User: Here are a target and a nanobody designed against it.

Target, an acyl carrier protein from Eubacteriales: MALLQLTCNIYGIRMNTVDERLKTIILSTMRIGIDLEDIEEETDLINDLLFDSIQVLRLISRIEEEFAITIENEDSLVELVQNYGLLKGFIEKTVTGDSRC

Starting nanobody: QVQLVESGGGLVQAGGSLRLSCAASGFTFSTNVMAWYRQAPGKEREWVAAIGPRLGVTRYADSVKGRFTISRDNAKNTVYLQMNSLKPEDTAVYYCNVRITLGPGNYEHYWGQGTQVTVSA

Predicted starting complex, target first:
């Protein structure tokens, strides 16, 4: 029965993409006056959106909860938060093994 | 050389308004975070407001939220602080600040000489 492995995209009406879910978390972590569409692949959460260190930690916690993953302390975490596309790509890779979709 | 020159300070009665300006030169203004800080006598310098370069996202200290507005004019290399409903506790020297990235997670701050704001009761 291989049909269950195809369900994430088939049930897309109920499932938002990583892009949509991640942008929602970012905007809910800060009350800023921009739309989801304003967050682009090159967006720097620190320089463009003015995240401070506490807000980065809050963001990581919300990502871990939303995507059911564990993010260890990485030397490259600063690079991930300074490039939305890299952050999204990291999450997409990390959740790819999740067969519960 | 990075230069930041503040102006627009002065003496104003409580409830009044002032508009501070900061003229910037010596760096690429349009790609850097600009901020205002203030320092009251006998106190540590505290952050007041910041504005991002690309999207114009703004942030404010809780003590000034709703009363102060930071803005920038990239064509004039100038950042502004509109200060409304001023209170005596807003009395301080106000400093313009630029945060220039040296690499991921590495920043250098440059400061102006400051402009005095005095709010009388």

Where do they meet?

Advisor: Around the target's Ile46, Asn47, Asp48, Leu49 and Leu50, with Ile32, Asp52, Gln55, Glu79 and Gln82 also involved. CDR1 and CDR2 pack against this stretch, and CDR3 reaches across to Glu79 and Gln82. Numbering is sequential along each chain, and all mutations are in the nanobody. Every structure and outcome here is predicted rather than measured.

User: What does Arg54Met/Val57Ile/Pro104Tyr do?

Advisor: It underperforms the starting design in silico, with no reliable pose. In CDR2, Arg54 forms a salt bridge with the target's Asp48, and Val57 rests on its Ile32, Leu49 and Leu50. In CDR3, Pro104 meets its Glu79. Methionine removes the charge and the other two add bulk, so any could be responsible.

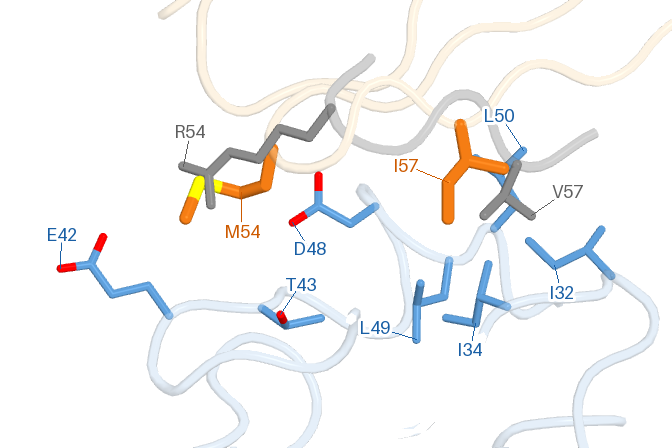
Val57Ile and Arg54Met near target Ile32, Asp48, Leu49 and Leu50, with old side chains gray, new ones orange and target residues blue. Here and below, any dashes link polar atoms that lie close in one sampled model; the discussion ignores those that don't recur across predictions.

User: And Leu55Gly/Pro104Ile?

Advisor: Predicted affinity is lower, and the model cannot place the mutant confidently. Leu55 in CDR2 only grazes the target's Ile34, Asp38 and Leu49, while Pro104 lies against its Glu79. Adding a glycine and removing a proline might loosen both loops.

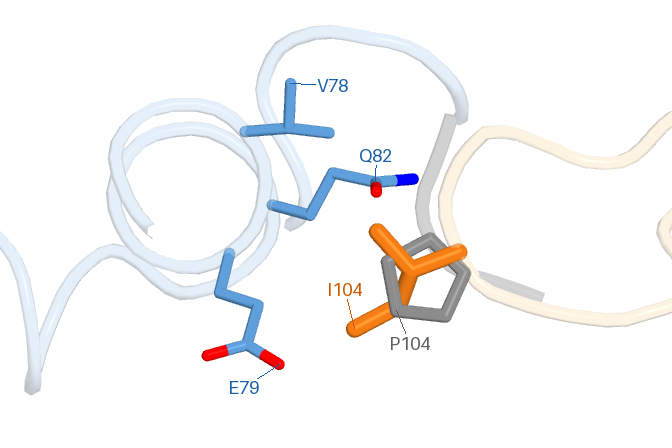
Pro104Ile overlaid on the earlier pose, beside target Val78, Glu79 and Gln82.

User: How about Leu102Ile/Tyr107Phe, in CDR3?

Advisor: This mutant outperforms the start in silico and becomes the running best. Position 102 has no stable contact before or after. Losing its hydroxyl, residue 107 trades a hydrogen bond to the target's Gln82 for packing against Ile46, a natural partner for a nonpolar ring. The nanobody's Leu55 also settles onto target Ile34. Better hydrophobic packing is plausible, though neither mutation is tested alone.

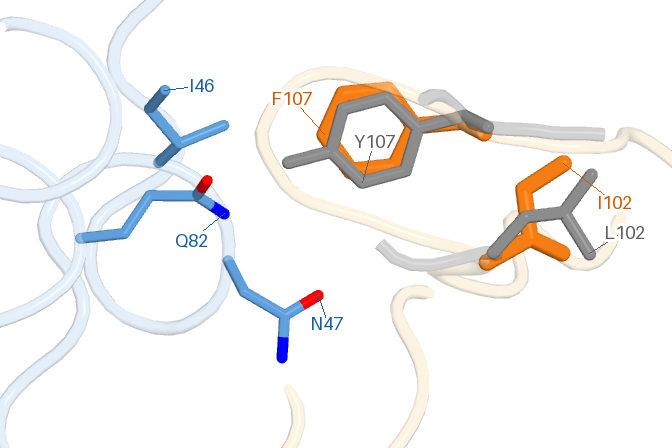
Tyr107Phe and Leu102Ile with target Ile46, Asn47 and Gln82.

User: What comes of adding Pro53Arg/Leu55Lys/Pro104Leu?

Advisor: It is inferior to the running best by the score, and the pose shifts. Pro53 touched the target's Asn47, whereas Arg53 also reaches Asp44 and forms a salt bridge with Asp48. Leu104 leaves target Glu79 for a largely hydrophobic patch including Val56, Leu57 and Ile60. However, Lys55 gives up leucine's contacts with target Ile34 and Asp38, and the nanobody loses its bonds from Arg59 to Asp52 and Gly105 to Gln82. The new contacts apparently fail to compensate.

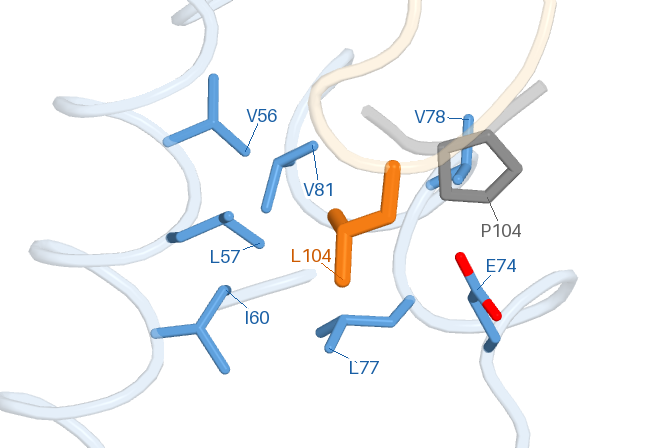
Pro104Leu with the old binder overlaid on the new pose, among target Val56, Leu57, Ile60, Leu77 and Val78.

User: Arg99Tyr/Gly105Asp/Phe107Pro?

Advisor: The model finds it far less likely to bind and gives no trustworthy pose. All three CDR3 residues had partners on the target: Arg99 bonded to the Ile46 backbone, Gly105's backbone bonded to Gln82, and Phe107 leaned on Ile46. Aspartate may be repelled by this acidic surface, and proline could distort the loop.

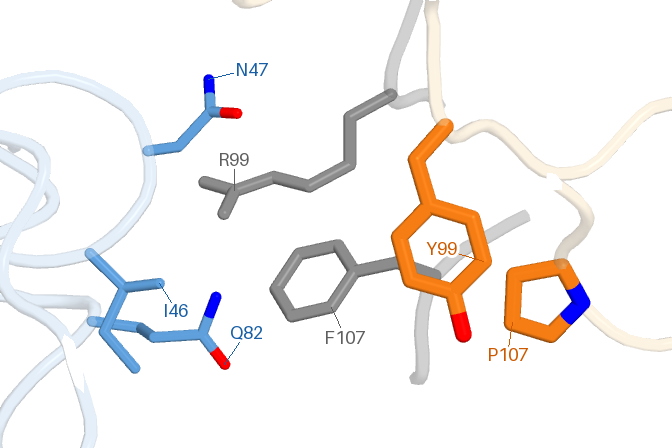
Arg99Tyr and Phe107Pro overlaid on the earlier pose, with target Ile46, Asn47 and Gln82.

User: What about Ala50Ile/Leu55Val?

Advisor: Predicted affinity is much lower, and no pose is convincing. The nanobody's Ala50 just brushes the target's Leu50, yet there may be no room for isoleucine. Valine may also be too short to reach target Ile34 and Asp38 as Leu55 does.

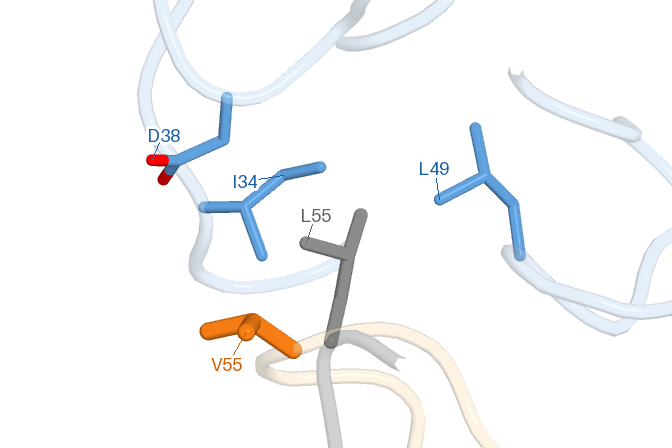
Leu55Val overlaid on the earlier pose, near target Ile34, Asp38 and Leu49.

User: How does Arg54Tyr/Val57Ala/Phe107His fare?

Advisor: It underperforms badly in silico, without a dependable pose. Tyrosine cannot make Arg54's salt bridges to the target's Glu40 and Asp48. Alanine offers less than Val57 to target Ile32, Leu49 and Leu50, and histidine is a more polar neighbor for Ile46. The losses may add up.

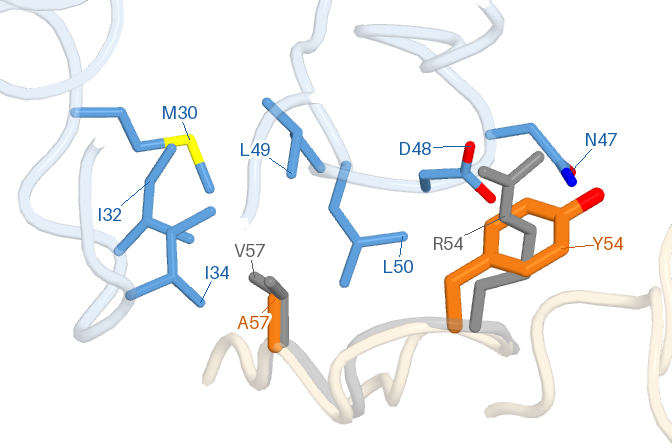
Val57Ala and Arg54Tyr overlaid on the earlier pose, with target Ile32, Asp48, Leu49 and Leu50.

User: And Thr31Tyr/Val57Phe/Pro104Ser?

Advisor: By the score it is far inferior, and its placement is uncertain. Thr31 in CDR1 made a backbone hydrogen bond to the target's Asn47, and Pro104 touched Glu79. Phenylalanine may overfill Val57's spot among target Ile32, Leu49 and Leu50, but the other mutations cloud that reading.

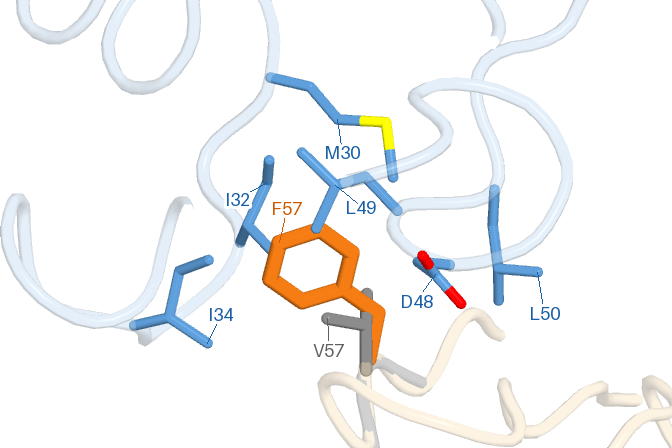
Val57Phe overlaid on the earlier pose, against target Ile32, Leu49 and Leu50.

User: What happens with Arg59Asn/Pro104Ala/Phe107Tyr?

Advisor: The mutant is much less likely to bind, by the model, which settles on no pose. Arg59 in CDR2 lay along the target's Leu50, bonded to its backbone and paired with Asp52. Asparagine lacks that reach and charge, and alanine changes the contact with target Glu79. Tyr107 was compatible with the starting pose, so the other two look more suspect.

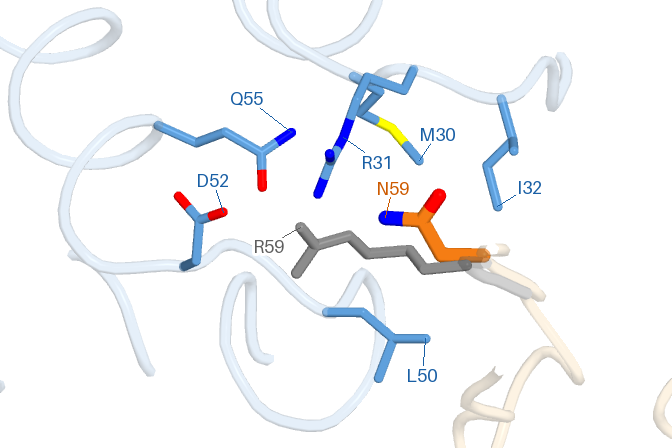
Arg59Asn near target Leu50, Asp52 and Gln55.

User: Ala50Phe/Arg54His/Arg99Trp?

Advisor: Predicted affinity falls steeply, with no credible pose. Two arginines go: one paired with the target's Glu40 and Asp48, the other bonded to its Ile46 backbone. Losing positive charge probably hurts against so acidic a protein, and phenylalanine may crowd the space by target Leu50.

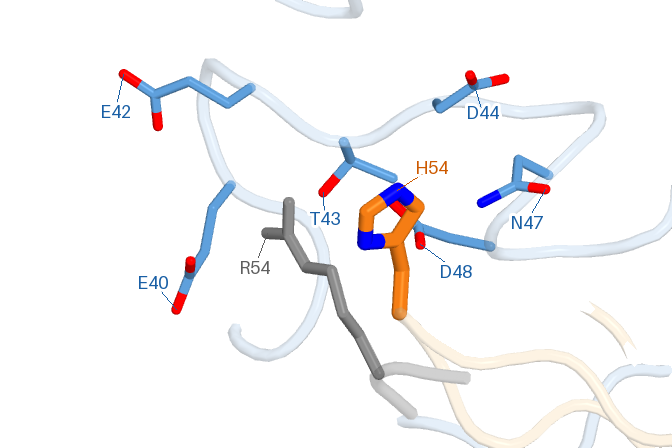
Arg54His overlaid on the earlier pose, with target Glu40, Asn47 and Asp48.

User: What of Thr58Phe/Arg59Asp/Phe107Ala?

Advisor: In silico it underperforms by a wide margin and cannot be reliably positioned. Thr58 hardly meets the target's Leu50. Asp59 would put a negative charge where arginine paired with target Asp52, and Ala107 removes the ring that covered Ile46. Repulsion and lost packing are both plausible.

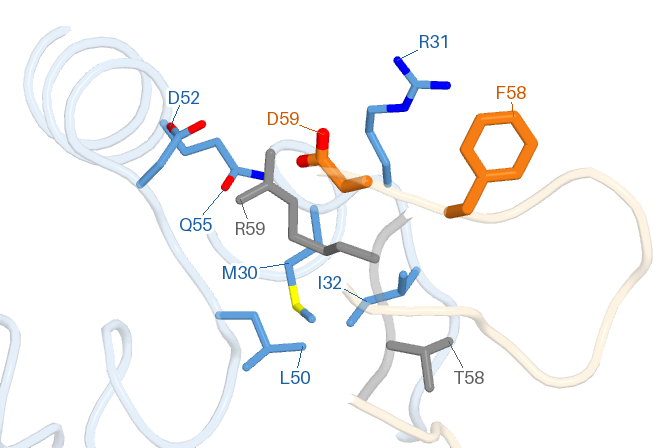
Arg59Asp and Thr58Phe near target Ile32, Leu50 and Asp52.

User: And Thr31Ser/Gly52Ala/Arg54Lys?

Advisor: This one is superior by the score and becomes the running best. Gly52 only skimmed the target, while alanine's methyl group packs against its Asp48 and Leu50. Lys54 keeps the salt bridge to target Asp48, though not to Glu40. Residue 31 loses its bond to target Asn47, but the nanobody's Thr101 gains one. Filling a small gap while keeping the charge may explain the gain, but no single mutation can be credited.

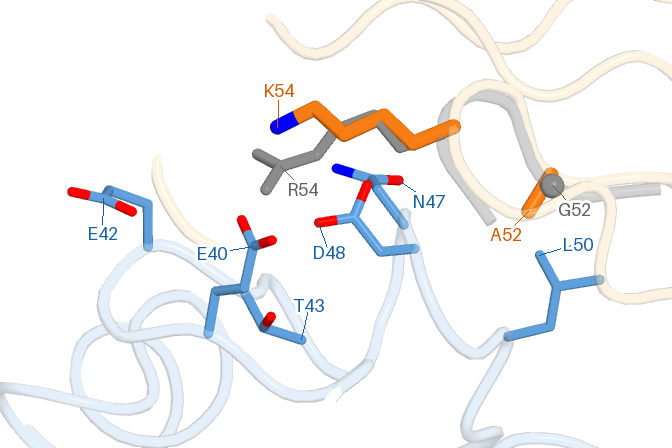
Arg54Lys and Gly52Ala with target Glu40, Asn47, Asp48 and Leu50.

User: What does Arg59Lys do alone?

Advisor: Predicted affinity is essentially unchanged, so the running best keeps arginine. Lysine preserves the packing on the target's Leu50, the salt bridge to Asp52 and the hydrogen bond to Gln55, and adds a bond to the Leu50 backbone. Either long, positive side chain seems to serve.

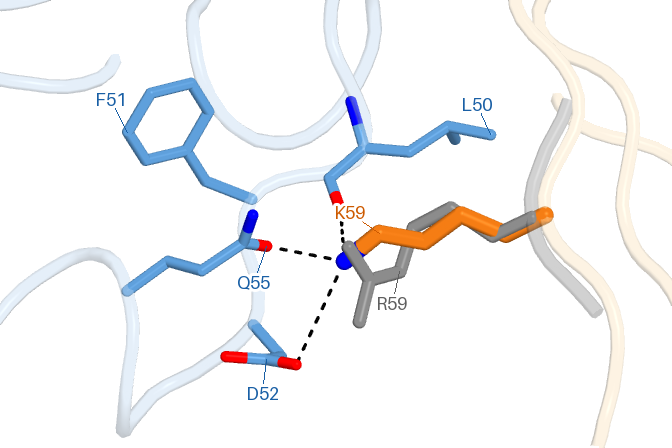
Arg59Lys beside target Leu50, Asp52 and Gln55.

User: How about Ala50Ile/Ala52His?

Advisor: By the model it is far less likely to bind, and no firm pose emerges. Ala52 fits against the target's Asp48 and Leu50, and Ala50 sits at the edge of that leucine. Larger side chains probably crowd this close approach.

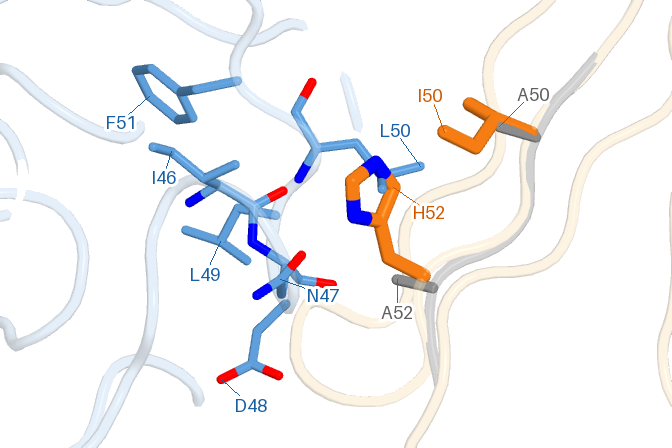
Ala52His and Ala50Ile overlaid on the earlier pose, with target Asn47, Asp48 and Leu50.

User: And Pro53Leu?

Advisor: It outperforms the running best in silico and takes its place. Proline scarcely touched the target's Asn47 and Asp48, and leucine has no lasting contact, so the effect looks indirect, perhaps through a relaxed CDR2 backbone. The nanobody's Ser31 now hydrogen-bonds to target Asp48, and Leu55 moves there from Ile34. Phe107 loses its packing on target Ile46, so that contact appears dispensable.

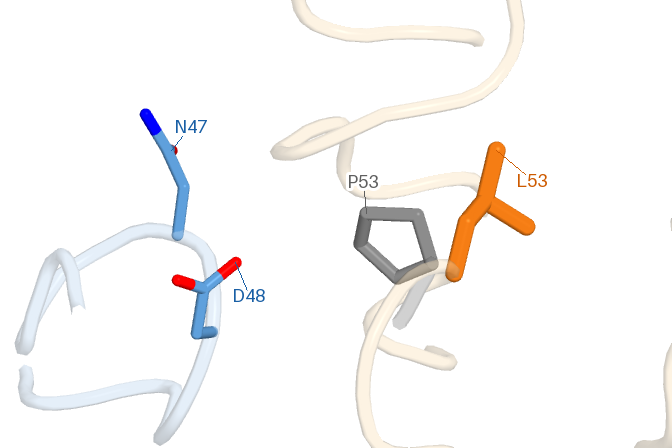
Pro53Leu near target Asn47 and Asp48.

User: What about Ser31Lys/Asn32Tyr, in CDR1?

Advisor: Predicted affinity is lower. Lys31 loses serine's hydrogen bond to the target's Asp48 and makes only glancing contact, while residue 32 stays marginal to target Asn47. The nanobody's Leu55 also slips off Asp48. A positive charge near an acid seems insufficient without the geometry to pair them.

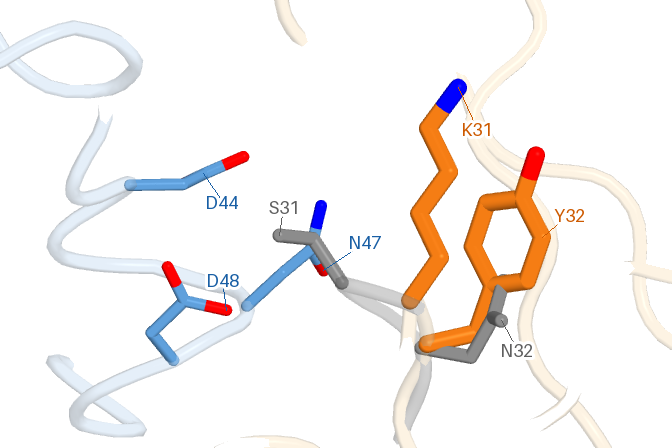
Ser31Lys and Asn32Tyr with target Asp44, Asn47 and Asp48.

User: Thr58Val/Arg99Glu/Gly105Ser?

Advisor: It is markedly inferior by the score and adopts a different pose. Glu99 pairs with the target's Arg62, replacing arginine's hydrogen bond to Asn47. Ser105 meets target Thr24 and Glu66 instead of Gln82, and Val58 loses threonine's faint contacts. The charge reversal may disfavor the original acidic site.

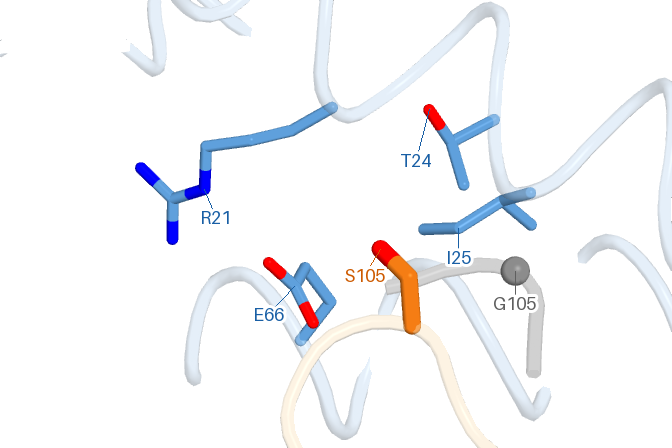
Gly105Ser with the old binder overlaid on the new pose, near target Arg21, Thr24, Ile25 and Glu66.

User: How does Arg59Thr/Gly105Asn do?

Advisor: The model rates it less likely to bind. Thr59 still packs against the target's Leu50, and Asn105 keeps the backbone bond to Gln82. The nanobody's Leu55 loses target Asp48 and a positive charge is gone, but the contacts do not clearly explain the drop.

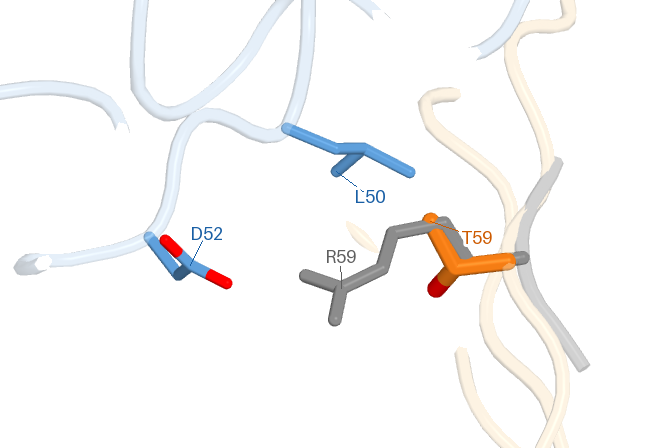
Arg59Thr beside target Leu50 and Asp52.

User: And Val33Ala/Arg59Lys/Arg99Ile?

Advisor: It underperforms heavily in silico, with no reliable pose. Alanine trims Val33, which packs against the target's Asn47 and Leu50, and isoleucine cannot supply Arg99's hydrogen bond to Asn47. Lys59, by target Leu50, was tolerated earlier, so the other two are likelier causes.

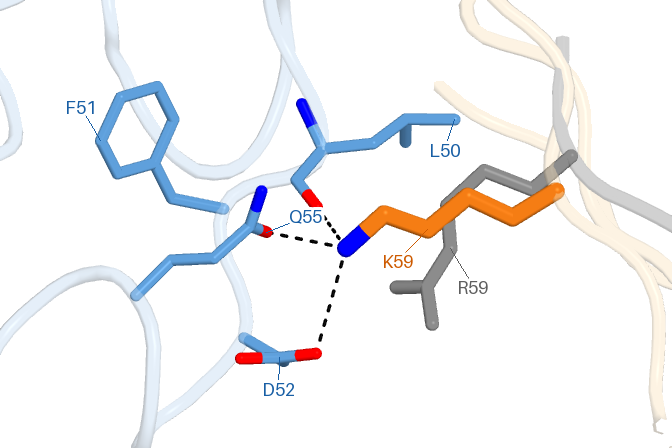
Arg59Lys with target Leu50, Asp52 and Gln55.

User: Which design comes out best, and what does this target want?

Advisor: The best carries Thr31Ser/Gly52Ala/Pro53Leu/Arg54Lys/Leu102Ile/Tyr107Phe. It is far superior to the start by the score, though its predicted interface is only moderately confident.

Its sequence: QVQLVESGGGLVQAGGSLRLSCAASGFTFSSNVMAWYRQAPGKEREWVAAIALKLGVTRYADSVKGRFTISRDNAKNTVYLQMNSLKPEDTAVYYCNVRITIGPGNFEHYWGQGTQVTVSA

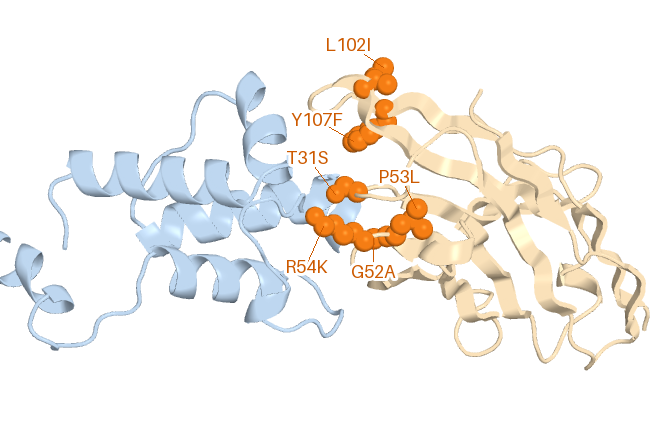
The whole final complex, with the target pale blue, the binder pale orange and side chains that differ from the start as orange spheres.

The predictions favor a close fit around the target's Asn47, Asp48 and Leu50. On the nanobody, that means small residues at 50 and 52, and compact hydrophobic Val33 and Val57 against the target's leucine. Ser31, Lys54 and Leu55 surround target Asp48, while Arg99 and Thr101 hydrogen-bond to Asn47. Pro104 and the Gly105 backbone hold the target's Glu79 and Gln82.

They also favor long, positive side chains at nanobody positions 54, 59 and 99, and leucine over proline at 53. They disfavor bulk at 50, 52 and 57, acidic replacements facing this acidic site, and trading the arginines for neutral residues. Most of these preferences come from combined mutations, so the overall pattern is firmer than the verdict on any one position.